Engineer: What surface of the target does this minibinder cover?

Analyst: A mostly helical, largely hydrophobic face of a beta-1,3-glucosyltransferase from Enterobacterales. The structures and binding outcomes we discuss are all computed predictions, not measurements.

Engineer: Here is the target: MKHEIAVSVIIPVYNAEKTIKSLIEDILLEDRINIEVIIVNDGSSDNTSTIINSIKDGRVQVIEQNNKGVYAARNNGLDKHKGQWVMFLDADDDVSEGFIYNRYIQASSHNADVLLSNAWKLWHESDNKKPVHTNQPYDEILSGNAWVSHAVKVREWPHYFWLQIVRSDYIRNNNLSFHDGRSHKDILWTMELALANGRFYISKDMDYTYKYNNESITNRGDYFDVRAECYIDVISKTIGHAKSKKIMI

And the starting binder: DDDDDDDDDDDVIEFDIDPEDFKEFLKTGNKEDFLEKQKRKMTENGVNPRPKNIVIFMEKAFYQLLELLVQ

The predicted pose of the binder on its target:
Amino acid sequence: MKHEIAVSVIIPVYNAEKTIKSLIEDILLEDRINIEVIIVNDGSSDNTSTIINSIKDGRVQVIEQNNKGVYAARNNGLDKHKGQWVMFLDADDDVSEGFIYNRYIQASSHNADVLLSNAWKLWHESDNKKPVHTNQPYDEILSGNAWVSHAVKVREWPHYFWLQIVRSDYIRNNNLSFHDGRSHKDILWTMELALANGRFYISKDMDYTYKYNNESITNRGDYFDVRAECYIDVISKTIGHAKSKKIMI
Amino acid sequence: DDDDDDDDDDDVIEFDIDPEDFKEFLKTGNKEDFLEKQKRKMTENGVNPRPKNIVIFMEKAFYQLLELLVQ
């Protein structure tokens, strides 16, 4: 059996009226491979639903759900996807022309289970930008365990799901999904993705831009308190993996 | 956004999490006791246990655990 759809692009949206249309238009420029775009509307209260339901392209599927959070929305899209490969994107970032094809071809040609690209972190106020990663083992196949070992050695582990394209069979055969929670559960997603110990390929391609807005996220009064709590949850789950492997701590 | 980790210029904490603290956490599952113990050890090592520094130290703990998982 062969998949008719090469790549499923899964996009959770919540109150994304200002950004979602232009992102989808950029994605739909892809015409060299068959794609599906699965937009999961997590109970938006603004014009998001009207905008996404007005898109006239048969490759677009809209899933409506009550507000259950971004991880539930990603899992809903994952449950519905039909592509050979899966990508997850945020609704408010920028993508490069051709990035879906480029990730697909590199992952397929190297027989990877997971490919990671690179991205810019952009601060609009200062036009400052920096790459997400600079110290990865580029342009080679390595196991997920070897990739984690490298990340520990250099203290650089680009855990962001939006860098990834992942083979559908790999996700299914390893029962992978996003954990529920307030934040930081992409760390757990990527940890479990790596610990399934498949074939990883890290590309230098700069094909995604993560944008910081004029409001500094780090200026929220409880930002670091929330992050600390979420990291303790991550540690708790990580210790659980050590226990299941019977590793002496 | 859930991916708003911008800590590339964060302070480096020079001491490691005690492996015995991981063992106790594994045994009890008590997140609050684990956190309070780490805060006390941070103070004992001259590190103010303010929320930003707690995040840095917990990230360090995560890397220590990752290393164990892939040995």
């Amino acid at each position: 059996m062969k998949h008719e759809i090469a790549v499923s692009v899964i996009i959770p949206v919540y109150n994304a009226e200002k950004t979602i249309k232009s992102l989808i238009e950029d994605i739909l420029l892809e015409d060299r491979i068959n794609i599906e775009v699965i937009i999961v509307n997590d109970g938006s209260s603004d014009n998001t639903s009207t905008i996404i339901n007005s898109i006239k392209d048969g490759r677009v599927q809209v899933i409506e759900q009550n507000n259950k959070g971004v991880y539930a929305a990603r899992n809903n899209g994952l449950d519905k996807h039909k592509g050979q490969w899966v990508m997850f994107l945020d609704a408010d970032d920028d993508v490069s022309e051709g990035f879906i094809y480029n990730r697909y071809i590199q992952a397929s040609s190297h027989n990877a289970d997971v490919l990671l690209s690179n991205a810019w972190k952009l601060w609009h106020e200062s036009d400052n930008k920096k790459p997400v990663h600079t110290n990865q083992p580029y342009d080679e196949i390595l196991s997920g365990n070897a990739w984690v070992s490298h990340a520990v050695k250099v203290r650089e582990w680009p855990h962001y799901f939006w860098l990834q394209i992942v083979r559908s069979d790999y996700i299914r055969n390893n029962n992978l999904s996003f954990h529920d929670g307030r934040s930081h559960k992409d760390i757990l997603w990527t940890m479990e993705l790596a610990l399934a110990n498949g074939r990883f390929y890290i590309s230098k391609d700069m094909d995604y831009t993560y944008k910081y807005n004029n409001e500094s996220i780090t200026n929220r009064g409880d930002y670091f308190d929330v992050r600390a709590e979420c990291y303790i949850d991550v540690i708790s789950k990580t210790i659980g993996h050590a226990k299941s492997k019977k590793i002496m701590i | 956004d859930d991916d708003d980790d911008d800590d590339d210029d964060d302070d480096v904490i020079e001491f490691d999490i005690d492996p015995e603290d991981f063992k106790e956490f594994l045994k009890t599952g008590n997140k609050e006791d684990f956190l309070e113990k780490q805060k006390r050890k941070m103070t004992e090592n001259g590190v103010n246990p303010r929320p930003k520094n707690i995040v840095i130290f917990m990230e360090k703990a995560f890397y220590q655990l990752l290393e164990l998982l892939v040995q």

How do they meet?

Analyst: The binder's third helix runs from target F224 past Y231 and I235 to V148, with its first two helices alongside and an acidic N-terminal tail nearby. Target residues we name are numbered above 100, binder residues below. Each trial mutates the template, meaning the best design so far.

Engineer: Should D3→V + D5→W + E59→Y be considered a downgrade from the starting template?

Analyst: Yes, a predicted downgrade. In the tail, V3 only grazes the target, as D3 does, while W5 gives up a salt bridge with target R227 and a backbone hydrogen bond to K121. On the third helix, Y59 still touches target Y231 but loses the hydrogen bond. Those polar losses may explain it.

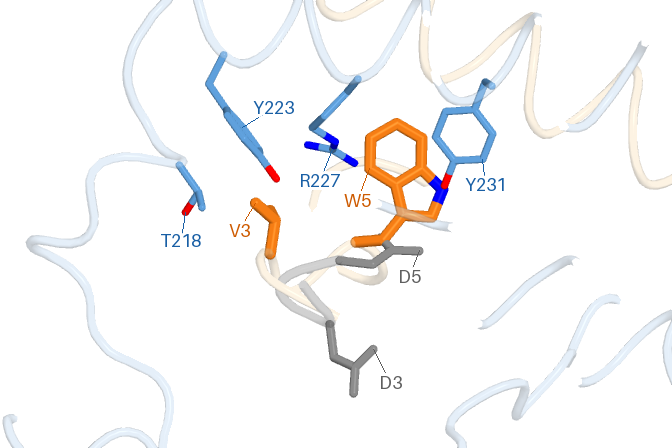
D3→V + D5→W near target Y223 and R227, with the old binder overlaid on the new pose, old side chains gray, new ones orange and target residues blue. The close-ups each come from a single predicted structure, whose polar contacts are dashed; the text goes by what most predictions agree on, which may be fewer bonds.

Engineer: How does D6→N + D8→N + L68→I change affinity?

Analyst: Predicted affinity is about unchanged. Neither tail position holds the target firmly before or after, and residue 68 only brushes target I247 and I249 either way, so little seems to be at stake.

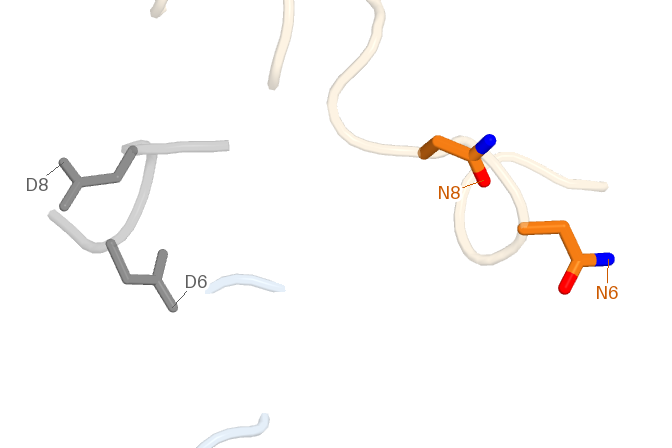
D6→N + D8→N with the old binder overlaid, and no target residue close enough to draw.

Engineer: Is I54→Y + F62→Y + Y63→R tolerated?

Analyst: No, predicted affinity falls sharply, and no reliable pose emerges. In the template's third helix, I54 meets target A228, Y63 lies against V152, R155 and W157, and F62 sits among W157, I187, M191, Y231, V234 and T238. Burying a hydroxyl in that greasy pocket could be costly, but the mutations aren't separated.

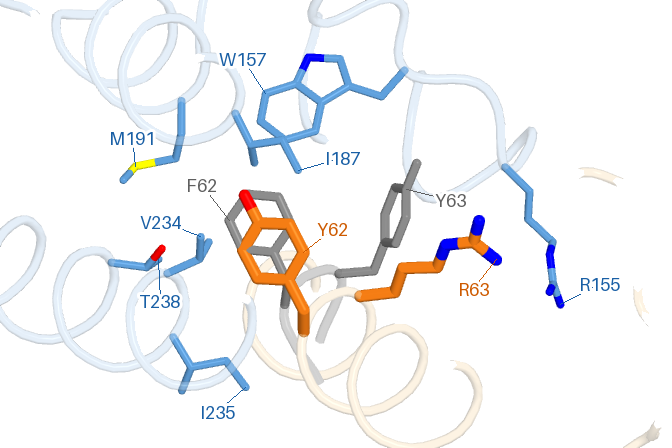
F62→Y + Y63→R with target R155, W157, I187 and M191.

Engineer: Is K23→Y + K52→F a tighter or a looser binder than the template?

Analyst: Looser, by prediction. F52 rests on target F224 just as the lysine does. In the first helix, Y23 loses contact with target I249, and F22, F25 and L26 also shed contacts, so the cost may lie in how that helix sits.

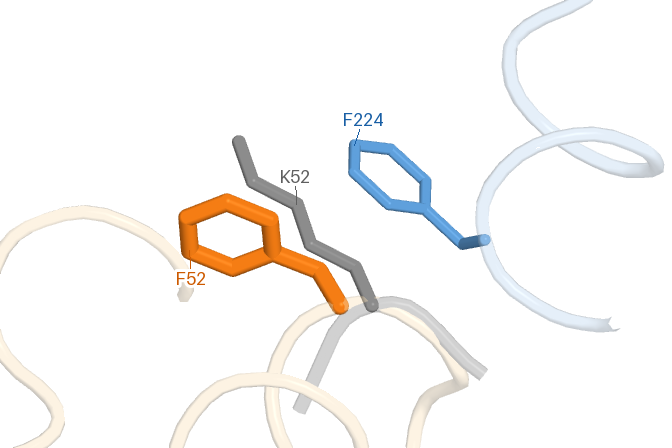
K52→F beside target F224.

Engineer: My colleague thinks D7→A + K52→M binds more poorly. Is that true?

Analyst: The prediction agrees. A7 newly reaches target F224, M52 stays on it, and D6 gains a salt bridge with target K121. But the first helix again loses contacts with target I249 and S236, which may outweigh those gains.

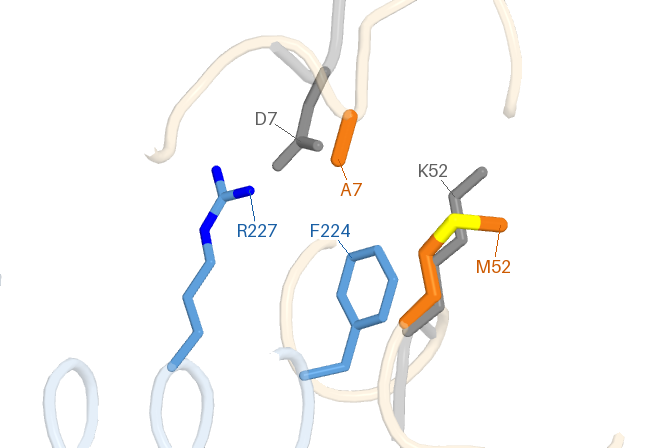
D7→A + K52→M with target F224 and R227.

Engineer: Would E59→R + Y63→R + L66→Q count as a downgrade?

Analyst: No, a predicted upgrade, and it becomes the template. The contacts don't explain why. R59 stays on target Y231 but loses the hydrogen bond and nears the like-charged R227. R63 keeps V152 and R155, despite the latter's positive charge, and leaves W157. Q66 retains leucine's contacts with V148, V152, W157 and M191. Evidently Y63→R need not disrupt the pose, which points the earlier suspicion toward positions 54 and 62.

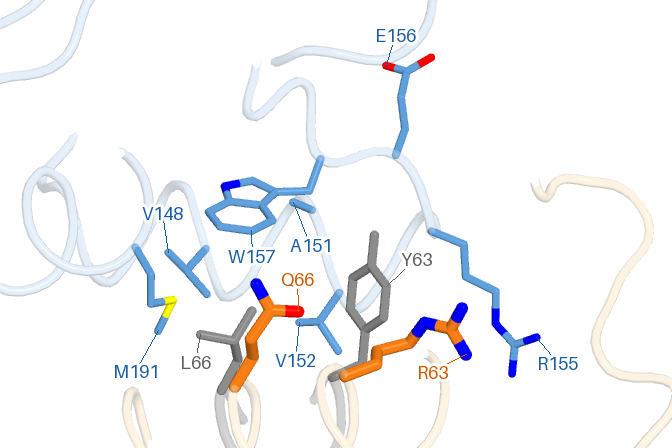
L66→Q + Y63→R with target V148, V152, R155, W157 and M191.

Engineer: What does D3→I + M58→V do to affinity?

Analyst: It is predicted to lower it. In this template D3 forms a salt bridge with target R227, which isoleucine cannot. On the third helix, V58 keeps target Y231 and I232 but no longer reaches I235. Valine is also shorter and a poorer helix former, so either mutation could contribute.

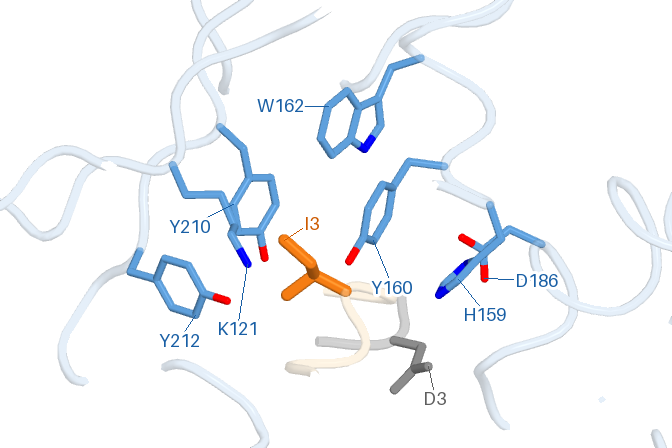
D3→I with target K121, Y160, Y210 and Y212.

Engineer: Can the binder take F34→L + I54→R + F62→A without losing affinity?

Analyst: No, the predicted loss is large, with no dependable pose. F34, in the second helix, has no stable target contact to lose. Arginine brings charge to the position facing target A228, and alanine would leave the F62 pocket largely empty. Both trials changing 54 and 62 together lose the pose, so their roles remain entangled.

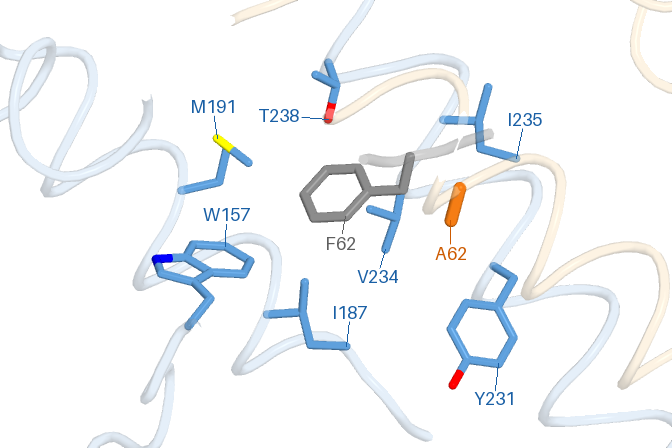
F62→A with target W157, I187, M191, V234 and T238.

Engineer: Tighter or looser for D11→W + K52→L + M58→F?

Analyst: Much looser in the prediction. W11 forfeits the tail's salt bridge with target R155, while L52 stays on F224. F58 keeps target I232 and I235 but loses Y231, and binder F25 comes off I235. A rigid ring may fit badly where methionine can bend.

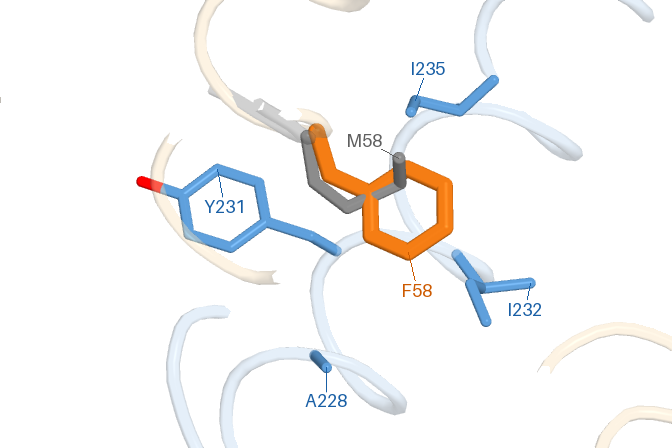
M58→F with target A228, Y231, I232 and I235.

Engineer: Is my colleague right that P19→E + F25→L + F34→K weakens binding?

Analyst: Yes, greatly, as modelled. E19 loses proline's faint touch on target I249. L25 keeps I232 and I235 and makes a backbone hydrogen bond to S236, but loses I239. K34 puts a charged side chain against hydrophobic I232. Replacing both phenylalanines may also loosen the binder's own core.

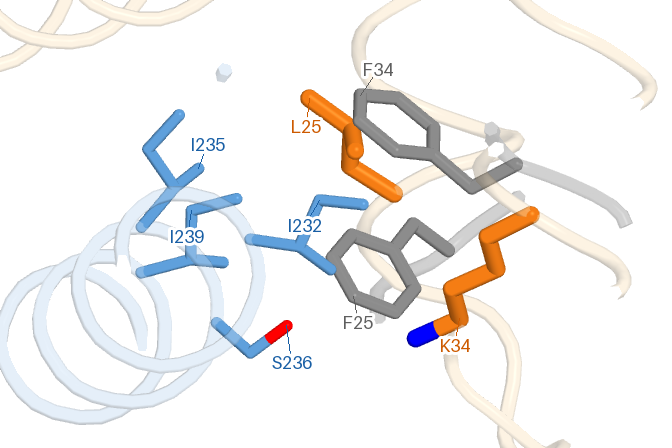
F25→L + F34→K with target I232, I235, S236 and I239.

Engineer: Is K31→I + M58→L a step down from the template?

Analyst: No, a predicted step up, and both mutations carry forward. In the second helix, I31 gives up a salt bridge with target D233 but stays on I232, a natural partner for a nonpolar side chain. L58 keeps target Y231, I232 and I235 and adds A228. Leucine may fit here better than valine or phenylalanine, though none is tested alone.

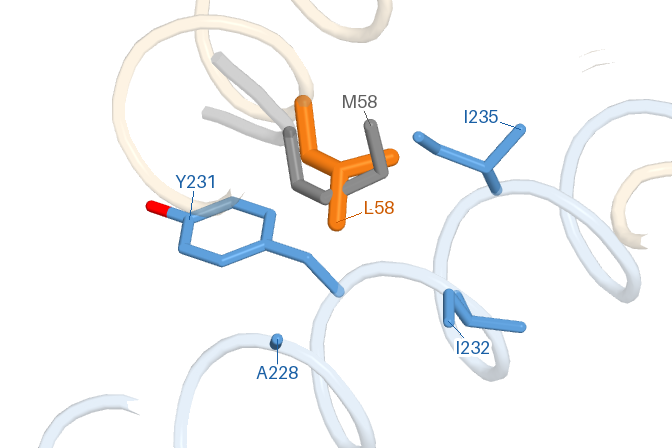
M58→L with target A228, Y231, I232 and I235.

Engineer: How does affinity respond to T28→Q + E67→V?

Analyst: Predicted affinity holds about level, so the template stays. Residue 28 skims target K243 either way, and V67 meets V152 as the glutamate does. That contact apparently doesn't require a charge.

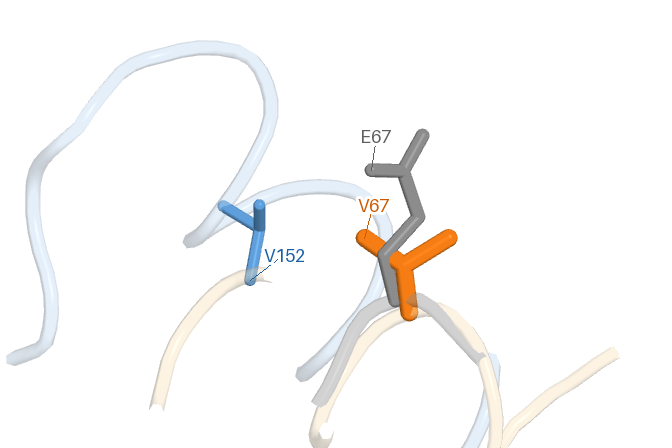
E67→V beside target V152.

Engineer: Is L26→E + L35→E tolerated?

Analyst: No, predicted affinity drops. In the first helix, E26 keeps target I239 but loses I249, and in the second, E35 still faces I232. Carboxylates pressed against isoleucines probably lose water without finding a polar partner.

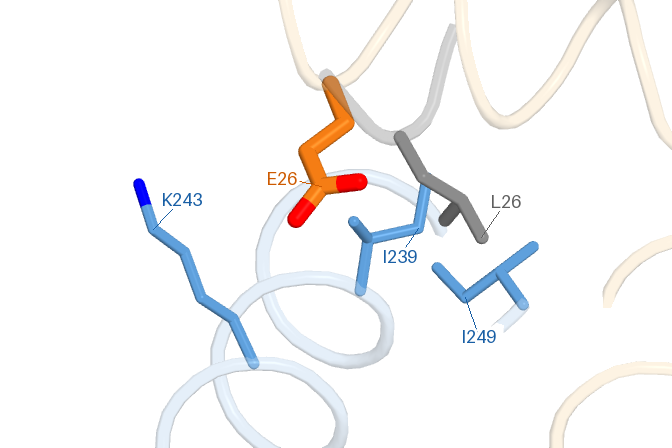
L26→E with target I239, K243 and I249, the old binder overlaid on the new pose.

Engineer: Does K52→L + I54→V bind more tightly or more loosely?

Analyst: Neither, as predicted affinity roughly matches the template, which stays. L52 keeps target F224, and residue 54 only grazes A228 before and after. This suggests K52→L is not the main cause of the earlier large drop that includes it.

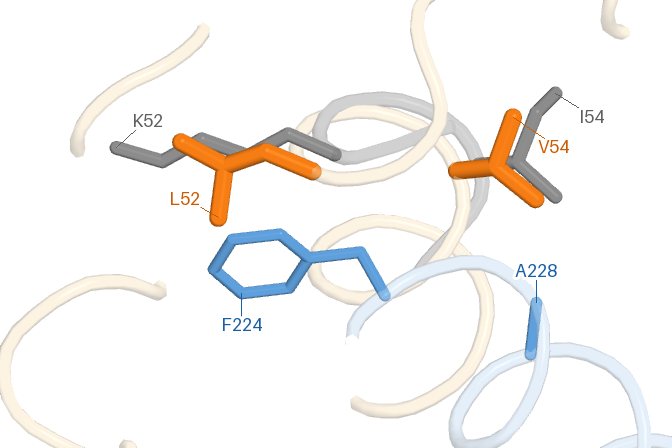
K52→L + I54→V with target F224 and A228.

Engineer: My colleague expects poorer binding from R63→P + E67→Q. What is your view?

Analyst: The prediction is far poorer, with no trustworthy pose. In the template, R63 lies against target R155 and E67 against V152. Since position 67 accepts valine, proline is the likelier cause: it lacks the backbone NH a helix needs, and would sit right beside F62.

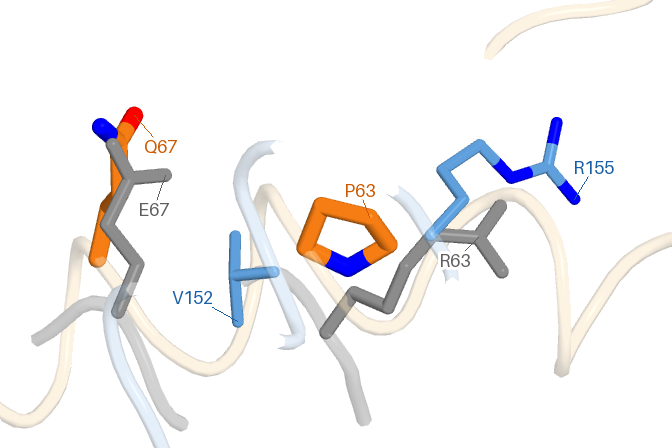
R63→P + E67→Q with target V152 and R155.

Engineer: Should we regard K27→R + T28→L as a downgrade?

Analyst: No, it is a predicted upgrade and becomes the template. At the end of the first helix, R27 skims target K243 as lysine does, and L28 loses even threonine's light touch there. Binder L69 trades target A242 for I249. These contacts offer no clear explanation, though leucine may stabilize the helix.

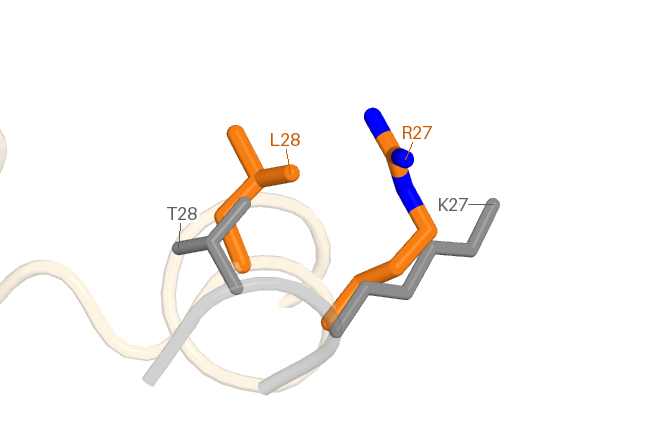
K27→R + T28→L, with no target residue close enough to draw.

Engineer: How does D8→N + I31→V affect affinity?

Analyst: It leaves predicted affinity about the same, and the template stands. Position 8 stays clear of the target. V31 keeps target I232 and I235 and adds S236, so either branched nonpolar side chain seems adequate.

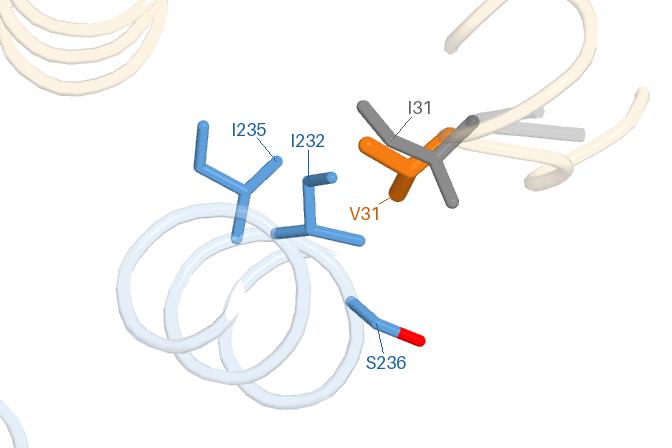
I31→V with target I232, I235 and S236.

Engineer: Which design is best overall?

Analyst: The one carrying K27→R + T28→L + K31→I + M58→L + E59→R + Y63→R + L66→Q. It is predicted to bind far better than the start, with a confidently modelled interface.

Its sequence is: DDDDDDDDDDDVIEFDIDPEDFKEFLRLGNIEDFLEKQKRKMTENGVNPRPKNIVIFLRKAFRQLQELLVQ

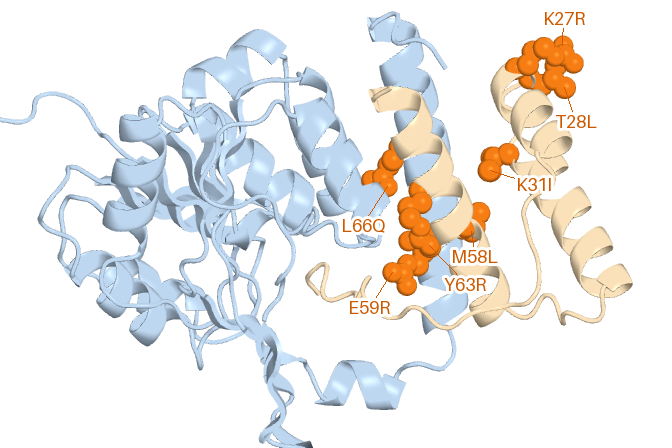
The final complex, with the target pale blue, the binder pale orange and side chains that differ from the start as orange spheres.

Engineer: So what does this target want from a binder?

Analyst: The predictions favor an unbroken third helix with a nonpolar face: V55 against target F224 and A228, leucine at 58 against Y231, I232 and I235, phenylalanine at 62 in the pocket by W157, I187 and M191, and L65, L69 and V70 beyond. Alongside, they favor hydrophobic residues at 25, 26, 31 and 35, covering target I232, I235 and I239, and tail aspartates that pair with target R227 and K121.

Arginines at 59 and 63 with glutamine at 66 are favored as a set, as are R27 and L28, while positions 8, 67 and 68 accept the substitutions tried. The predictions argue against proline within the third helix, charges on the isoleucine patch, valine or phenylalanine at 58, changing 54 and 62 together, and trading salt-bridging aspartates for hydrophobic residues. Because mutations come in groups, each single-position preference remains an inference.